# Refining a nanobody against an Hsp90 ATPase activator homologue

The target is an Activator of Hsp90 ATPase homologue 1/2-like C-terminal domain-containing protein, possibly a single domain of it. All structures and outcomes here come from prediction, and none has been measured.

Target sequence: MKDVIIKERILNHPIDKVWNAITNAKEISTWFIEADFKAEKGYQYTFNASGGECSPIKGEVKRANPYTLVYSWIVTENPLETTVKWVLEEVEEGTKLYLEHSGISGYKGETAVEMFNSFNGGWDNCISGLTDYLKQMIHAG

Starting nanobody: QVQLQESGGGLVQAGGSLRLSCAVSGIIFGIQAGYWYRQAPGKQRELVAIIDILFLFKYADSAKGRFTISRDNTKNTVYLQMDNLKPEDTAVYYCNARIALVNYWGQGTQVTVSS

Co-folded model of the target and the binder:
Amino acid sequence: MKDVIIKERILNHPIDKVWNAITNAKEISTWFIEADFKAEKGYQYTFNASGGECSPIKGEVKRANPYTLVYSWIVTENPLETTVKWVLEEVEEGTKLYLEHSGISGYKGETAVEMFNSFNGGWDNCISGLTDYLKQMIHAG
Amino acid sequence: QVQLQESGGGLVQAGGSLRLSCAVSGIIFGIQAGYWYRQAPGKQRELVAIIDILFLFKYADSAKGRFTISRDNTKNTVYLQMDNLKPEDTAVYYCNARIALVNYWGQGTQVTVSS
Repeated sequence: MKDVIIKERILNHPIDKVWNAITNAKEISTWFIEADFKAEKGYQYTFNASGGECSPIKGEVKRANPYTLVYSWIVTENPLETTVKWVLEEVEEGTKLYLEHSGISGYKGETAVEMFNSFNGGWDNCISGLTDYLKQMIHAG
Repeated sequence: QVQLQESGGGLVQAGGSLRLSCAVSGIIFGIQAGYWYRQAPGKQRELVAIIDILFLFKYADSAKGRFTISRDNTKNTVYLQMDNLKPEDTAVYYCNARIALVNYWGQGTQVTVSS
């Protein structure tokens, strides 16, 4: 039974650039999902994929101090409180990114398998999108 | 320029299958969401399926159990596998991709299901 997804990656970008990309609502909206988001403990956020055609993701920011971001994560159509944690660490090559999504085994039956498979592949895709975004910001700038 | 090219449409007998592909080119940011819409003659365009950046998906009721949306990000391609096709599925199918908050449309591919 799998409850936790963990992804790690070295990003060749300064830690504050990576931090802004995962905490600033305009940046999140560009590379990830249209976001109503503030990196403030207690903020009730919404990620609204596809302009509302898909079920929104909602949650509460539990921790947001450089360079740890934790928020609850609820897919509103299949509600279950799960937790997403991002930890950034400055390293010689740039930034070490740690992503953890936990509590996924709380979904039941076929839904649990479906959600785990989606998130497992989806977080890899998400981190690739973040990487592409950071590269383009350098080239544009 | 961002360009979407659908392929895989055509004529098929009822009960048959088709796989639509939507190749996205000219992008510098990733695909946030991929969509398939369809429009039959004289009808309004309707959403068929969505897949987002986290691979969560949703289907219109008419497509559930018969159609499968997927994506391959190494090819920047969104797919619609259509099984157990019915004459009611006859329409022009349009791909849409959301990139950096902008939605882009393909030209459409005709699917015709004969009874």

Residues are numbered sequentially along each chain, without an antibody numbering scheme. Substitutions always belong to the binder.

The nanobody's CDR2 lays Ile53, Leu54, Phe55 and Leu56 against a largely hydrophobic target surface formed by Phe32, Ile33, Trp73 and the helical stretch from Met115 to Asn125. CDR1 touches target Ser29, Thr30, Tyr133 and Gln136, while Arg98 in CDR3 forms a salt bridge with target Glu34. This design is the current lead as the trials begin.

## Trial 1: D52E, I53H, L54F

Taken together, D52E, I53H and L54F appear to strongly disfavor binding in the model. Glu52 gains a hydrogen bond to the backbone of target Cys54, but His53 loses the backbone hydrogen bond to target Asn125, and Phe54 loses target Phe32, Trp73 and Trp123. The pose shifts, suggesting that this bulkier CDR2 fits poorly.

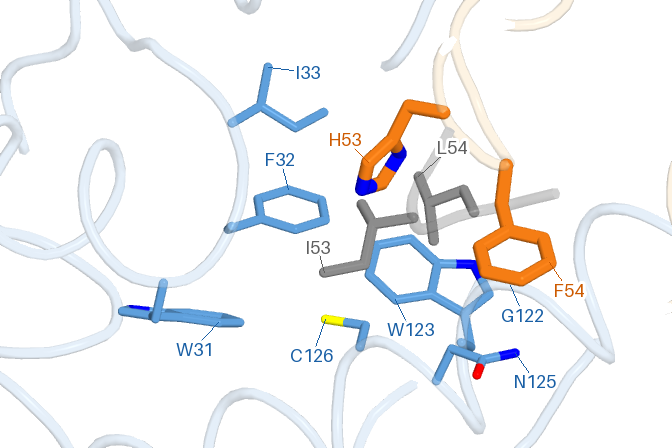
L54F and I53H near target Phe32, Ile33 and Asn125, with old side chains gray, new ones orange and target residues blue. Each close-up shows one of several predicted models, with close polar atoms joined by dashes; only those that persist from model to model count as bonds in the text.

## Trial 2: G30R, L54F, L101G

In silico, the G30R, L54F, L101G variant's affinity declines relative to the current lead. Arg30 adds a salt bridge to target Asp132, and Phe54 keeps leucine's partners while adding target Phe119. However, Gly101 gives up packing against target Glu34, and binder Phe55 loses its backbone hydrogen bond to target Ser118. These losses may outweigh the gains.

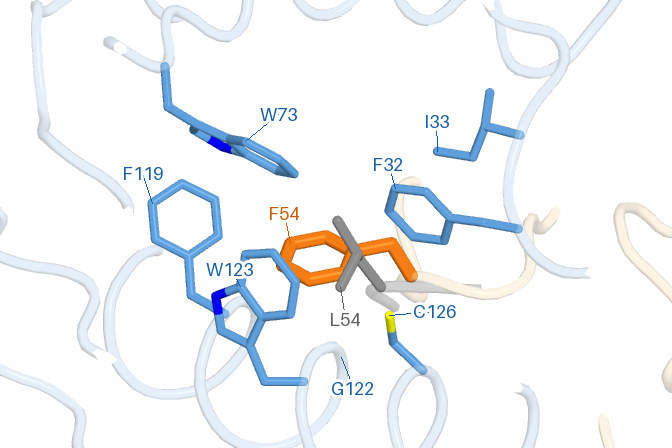
L54F among target Phe32, Trp73, Phe119 and Trp123.

## Trial 3: I28E, L56G, A100K

For I28E, L56G and A100K, the predicted effect on binding is strongly unfavorable. No reliable pose emerges. Removing the leucine that covered target Met115 and Phe119 is a plausible cause, though the new charges at binder positions 28 and 100 could also contribute.

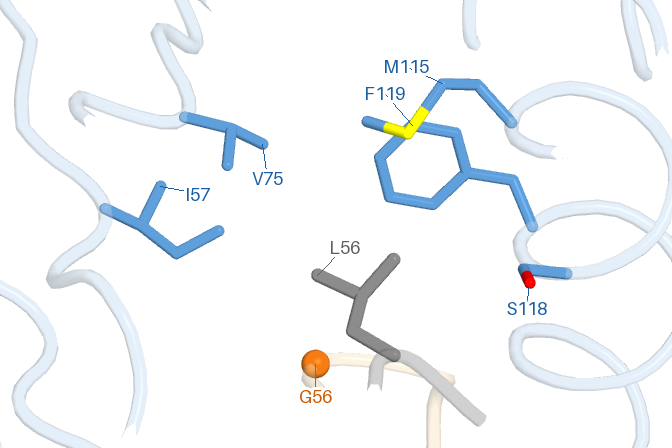
L56G, laid onto the earlier pose, near target Val75, Met115 and Phe119.

## Trial 4: Q32Y, L54F, F55H

After Q32Y, L54F and F55H, the binder is predicted to bind far more loosely. Tyr32 loses glutamine's hydrogen bonds to the backbone of target Ser29 and Thr30. Phe54 stays in place, but the more polar His55 retains only packing against target Ser118, so both CDR1 and CDR2 give up contacts.

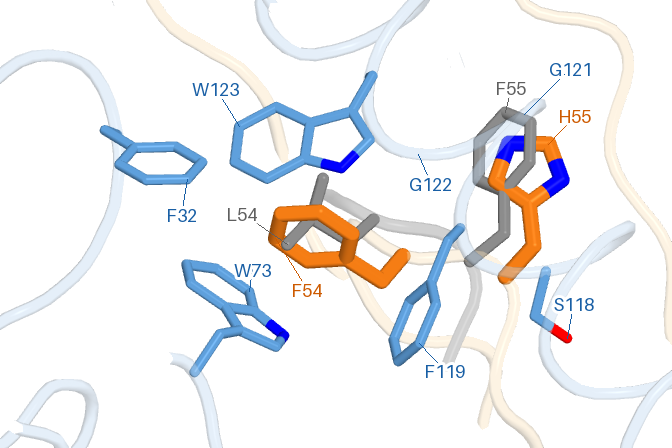
L54F and F55H near target Trp73, Ser118 and Gly122.

## Trial 5: Q32G

When Q32G is introduced into the current lead, modelled binding weakens. Glycine has no side chain to reach the backbone of target Ser29 and Thr30, and binder Tyr35 also loses target Ser50. This isolated change suggests that glutamine's hydrogen bonds help seat CDR1.

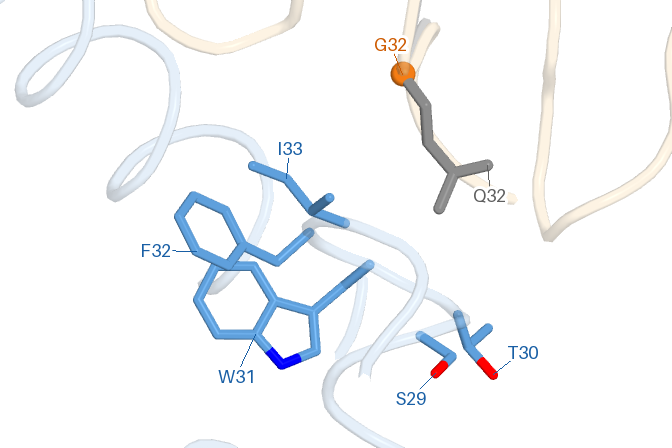
Q32G beside target Ser29 and Thr30.

## Trial 6: Q32G, I53L, F57N

As a set, Q32G, I53L and F57N appear to strongly disfavor predicted binding. The model finds no dependable pose. Q32G was already costly alone, and reshaping binder position 53, which lay against target Phe32 and Ile33, may compound that. Binder Phe57 had only grazed the target.

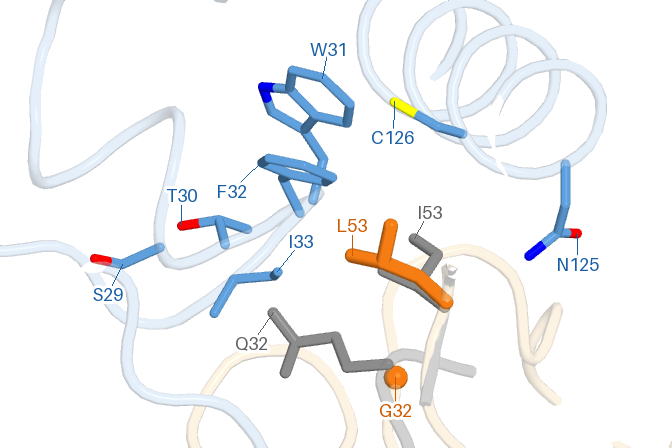
I53L and Q32G, laid onto the earlier pose, near target Thr30, Phe32 and Ile33.

## Trial 7: I28A, Q32F, L56Y

The computed affinity of the I28A, Q32F, L56Y variant falls far below the current lead's. Its placement is too uncertain to read contacts. Phenylalanine cannot supply Gln32's hydrogen bonds, tyrosine may be too large for Leu56's site, and alanine offers less surface to target Gln136.

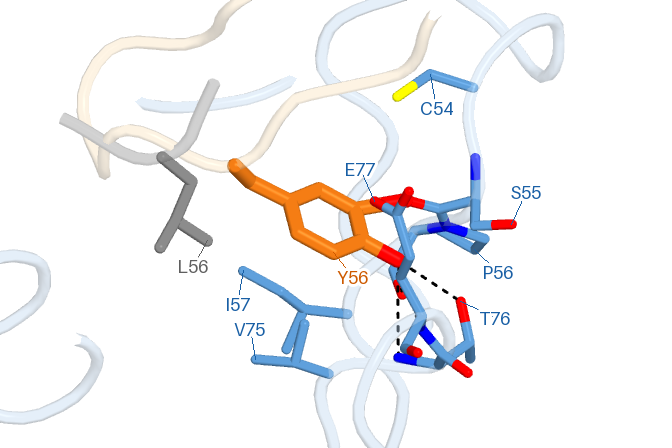
L56Y near target Ser55, Ile57 and Val75.

## Trial 8: I28K, G30K

For I28K and G30K, the predicted effect on binding is favorable. Lys28 packs against target Gln136 as isoleucine did. Where glycine made no lasting contact, Lys30 lies along the target helix at Ser128 and Gly129, hydrogen bonds to Ser128 and forms a salt bridge with Asp132.

That charge pairing is the likeliest explanation, although neither substitution is tested alone. Arg30 made a similar bridge in trial 2, where the accompanying changes may have masked a benefit. Both lysines enter the current lead.

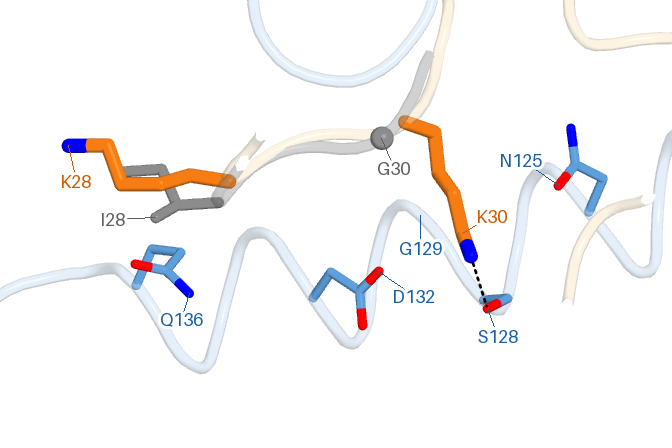
G30K and I28K near target Ser128, Asp132 and Gln136.

## Trial 9: D52T, F55M, N103D

After D52T, F55M and N103D, the binder is expected to bind more tightly. Thr52 keeps target Ala49 and adds Cys54, replacing a charge with a small neutral side chain. Met55 lets go of target Asn125 but preserves the backbone hydrogen bond to Ser118 and the packing over Gly121 and Gly122. Asp103 makes no steady contact. The CDR2 changes are the more plausible contributors, and all three carry forward.

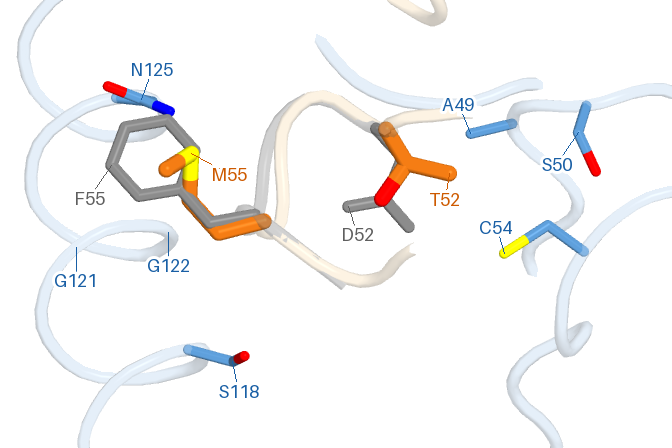
F55M and D52T near target Ala49, Cys54, Ser118 and Gly121.

## Trial 10: L56N

Introducing L56N into the current lead weakens predicted binding. Leucine packed against target Val75 and Met115, whereas asparagine only brushes Cys54, Ser55 and Ser118. The two side chains are similar in size, so the loss probably reflects a polar amide facing a nonpolar patch.

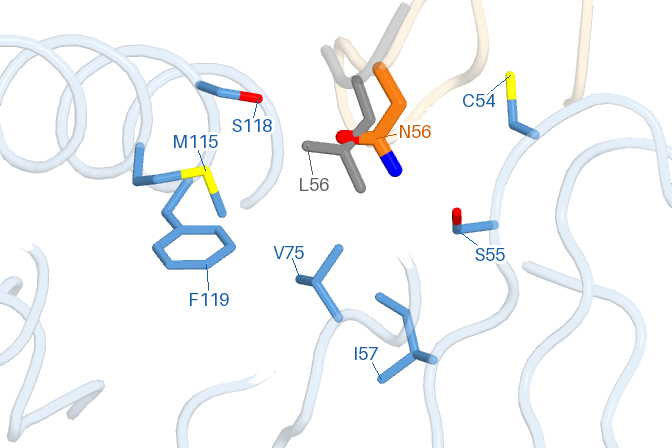
L56N near target Ser55, Val75 and Met115.

## Trial 11: K28A, A33N, I50L

Together, K28A, A33N and I50L appear to disfavor binding in the model. Ala28 still meets target Gln136, and Leu50 still meets target Glu53 and Cys54. Asn33 loses alanine's contact with target Ser50, while binder Thr52 loses target Ala49. The fit against this target loop may be disturbed.

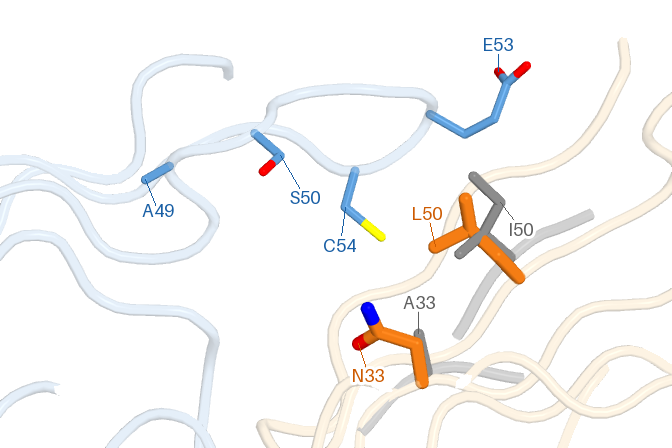
I50L and A33N beside target Ala49, Ser50, Glu53 and Cys54.

## Trial 12: K28Y, F29R, A33S

In silico, the K28Y, F29R, A33S variant's affinity drops sharply. Arg29 gains a hydrogen bond to target Gln136 but loses phenylalanine's packing against target Thr30. Tyr28 and Ser33 only skim the surface. A new polar contact apparently cannot replace close packing across CDR1.

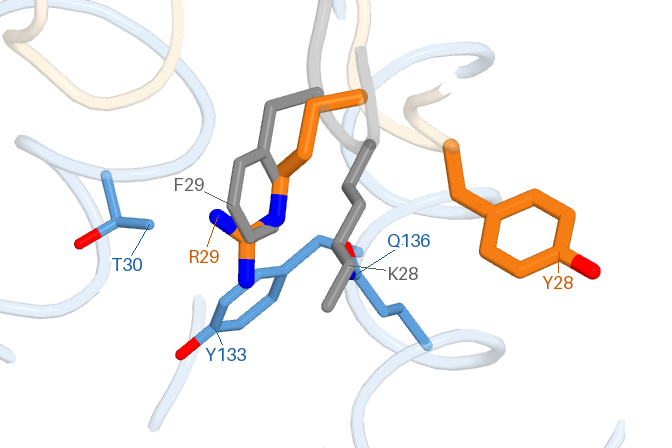
F29R and K28Y near target Thr30, Tyr133 and Gln136.

## Trial 13: L101I

For L101I, the predicted effect on binding is neutral. Isoleucine packs against target Ser29 and Glu34 just as leucine does, suggesting that either branching pattern fits. The current lead keeps Leu101.

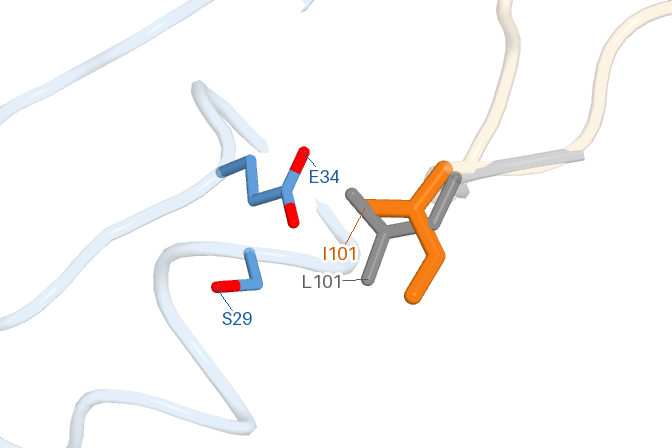
L101I beside target Ser29 and Glu34.

## Trial 14: L54M

After L54M, the binder is predicted to bind more tightly. Methionine keeps target Phe32, Trp73 and Gly122, and trades Ile33 and Ile57 for Phe119 and Trp123. Its flexible, sulfur-containing chain probably suits this aromatic pocket. Phe54 reached the same partners in trials 2 and 4, within poorer combinations, so touching them does not guarantee a gain. Met54 joins the current lead.

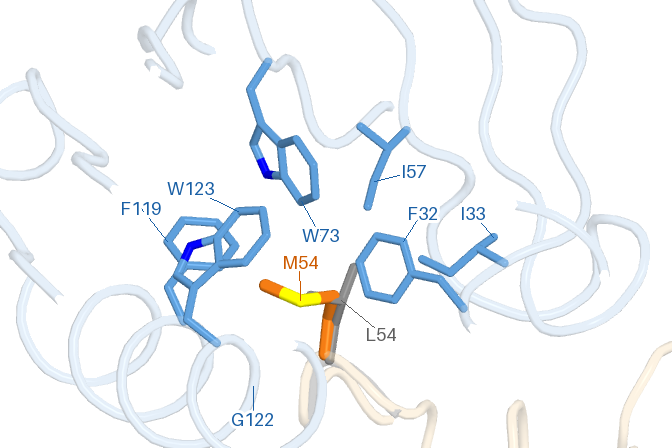
L54M among target Phe32, Trp73, Phe119 and Trp123.

## Trial 15: M54Y, M55F

With M54Y and M55F introduced into the current lead, modelled binding weakens greatly. Tyr54 loses target Trp73, Phe119 and Trp123. Phe55 keeps its backbone hydrogen bond to target Ser118 but no longer packs against it, and binder Leu56 loses target Met115. Because the starting design accommodated Phe55, tyrosine's rigid, hydroxyl-bearing ring is the stronger suspect.

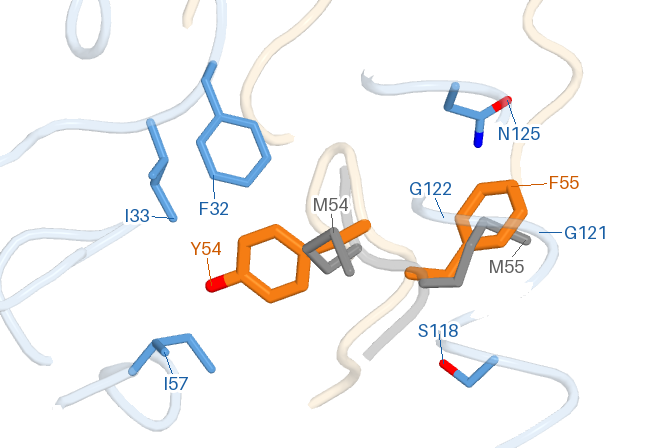
M54Y and M55F near target Phe32, Ser118 and Gly122.

## Trial 16: I53N, F57L, R98M

In combination, I53N, F57L and R98M appear to strongly disfavor predicted binding. No credible pose is found. Asparagine puts a polar group where isoleucine met target Phe32 and Ile33, and methionine cannot reproduce Arg98's salt bridge with target Glu34. Their effects cannot be separated from each other or from F57L.

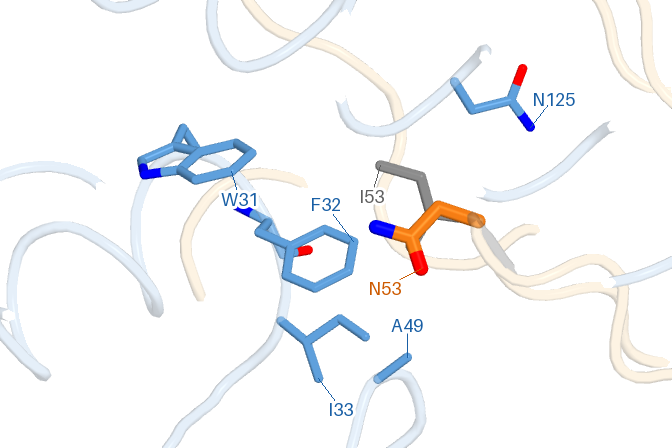
I53N, laid onto the earlier pose, near target Phe32, Ile33 and Asn125.

## The resulting design

The best design overall comes from trial 14 and carries I28K, G30K, D52T, L54M, F55M and N103D. Its predicted binding is far better than the starting design's, and its interface is modelled with confidence.

Final sequence: QVQLQESGGGLVQAGGSLRLSCAVSGIKFKIQAGYWYRQAPGKQRELVAIITIMMLFKYADSAKGRFTISRDNTKNTVYLQMDNLKPEDTAVYYCNARIALVDYWGQGTQVTVSS

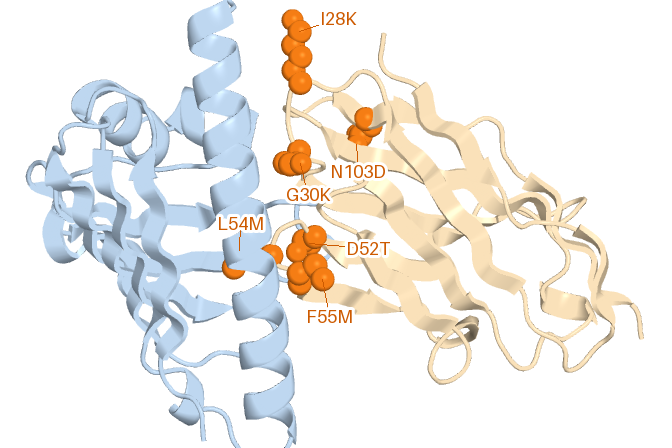
The final complex, with the target pale blue, the binder pale orange and side chains that differ from the start as orange spheres.

## What this target wants

The predictions favor a hydrophobic, mostly aliphatic CDR2. The clearest evidence supports methionine at binder position 54, among target Phe32, Trp73, Phe119 and Trp123, and leucine at 56, against target Val75 and Met115. Ile53, Met55 and a small neutral Thr52 complete this core, with backbone hydrogen bonds from positions 53 and 55 to target Asn125 and Ser118.

Around the core, the models favor binder Gln32 for hydrogen bonding to the target backbone. With less direct evidence, they also favor binder Lys30 opposite target Asp132, Arg98 opposite target Glu34, and Phe29 against target Tyr133. Binder position 101 accepts leucine or isoleucine.

The predictions argue against removing the binder's Gln32 amide or making position 56 polar. Aromatic rings at 54, polar side chains at 53 or 55 and larger side chains at 33 also warrant caution, although these were only tried alongside other substitutions.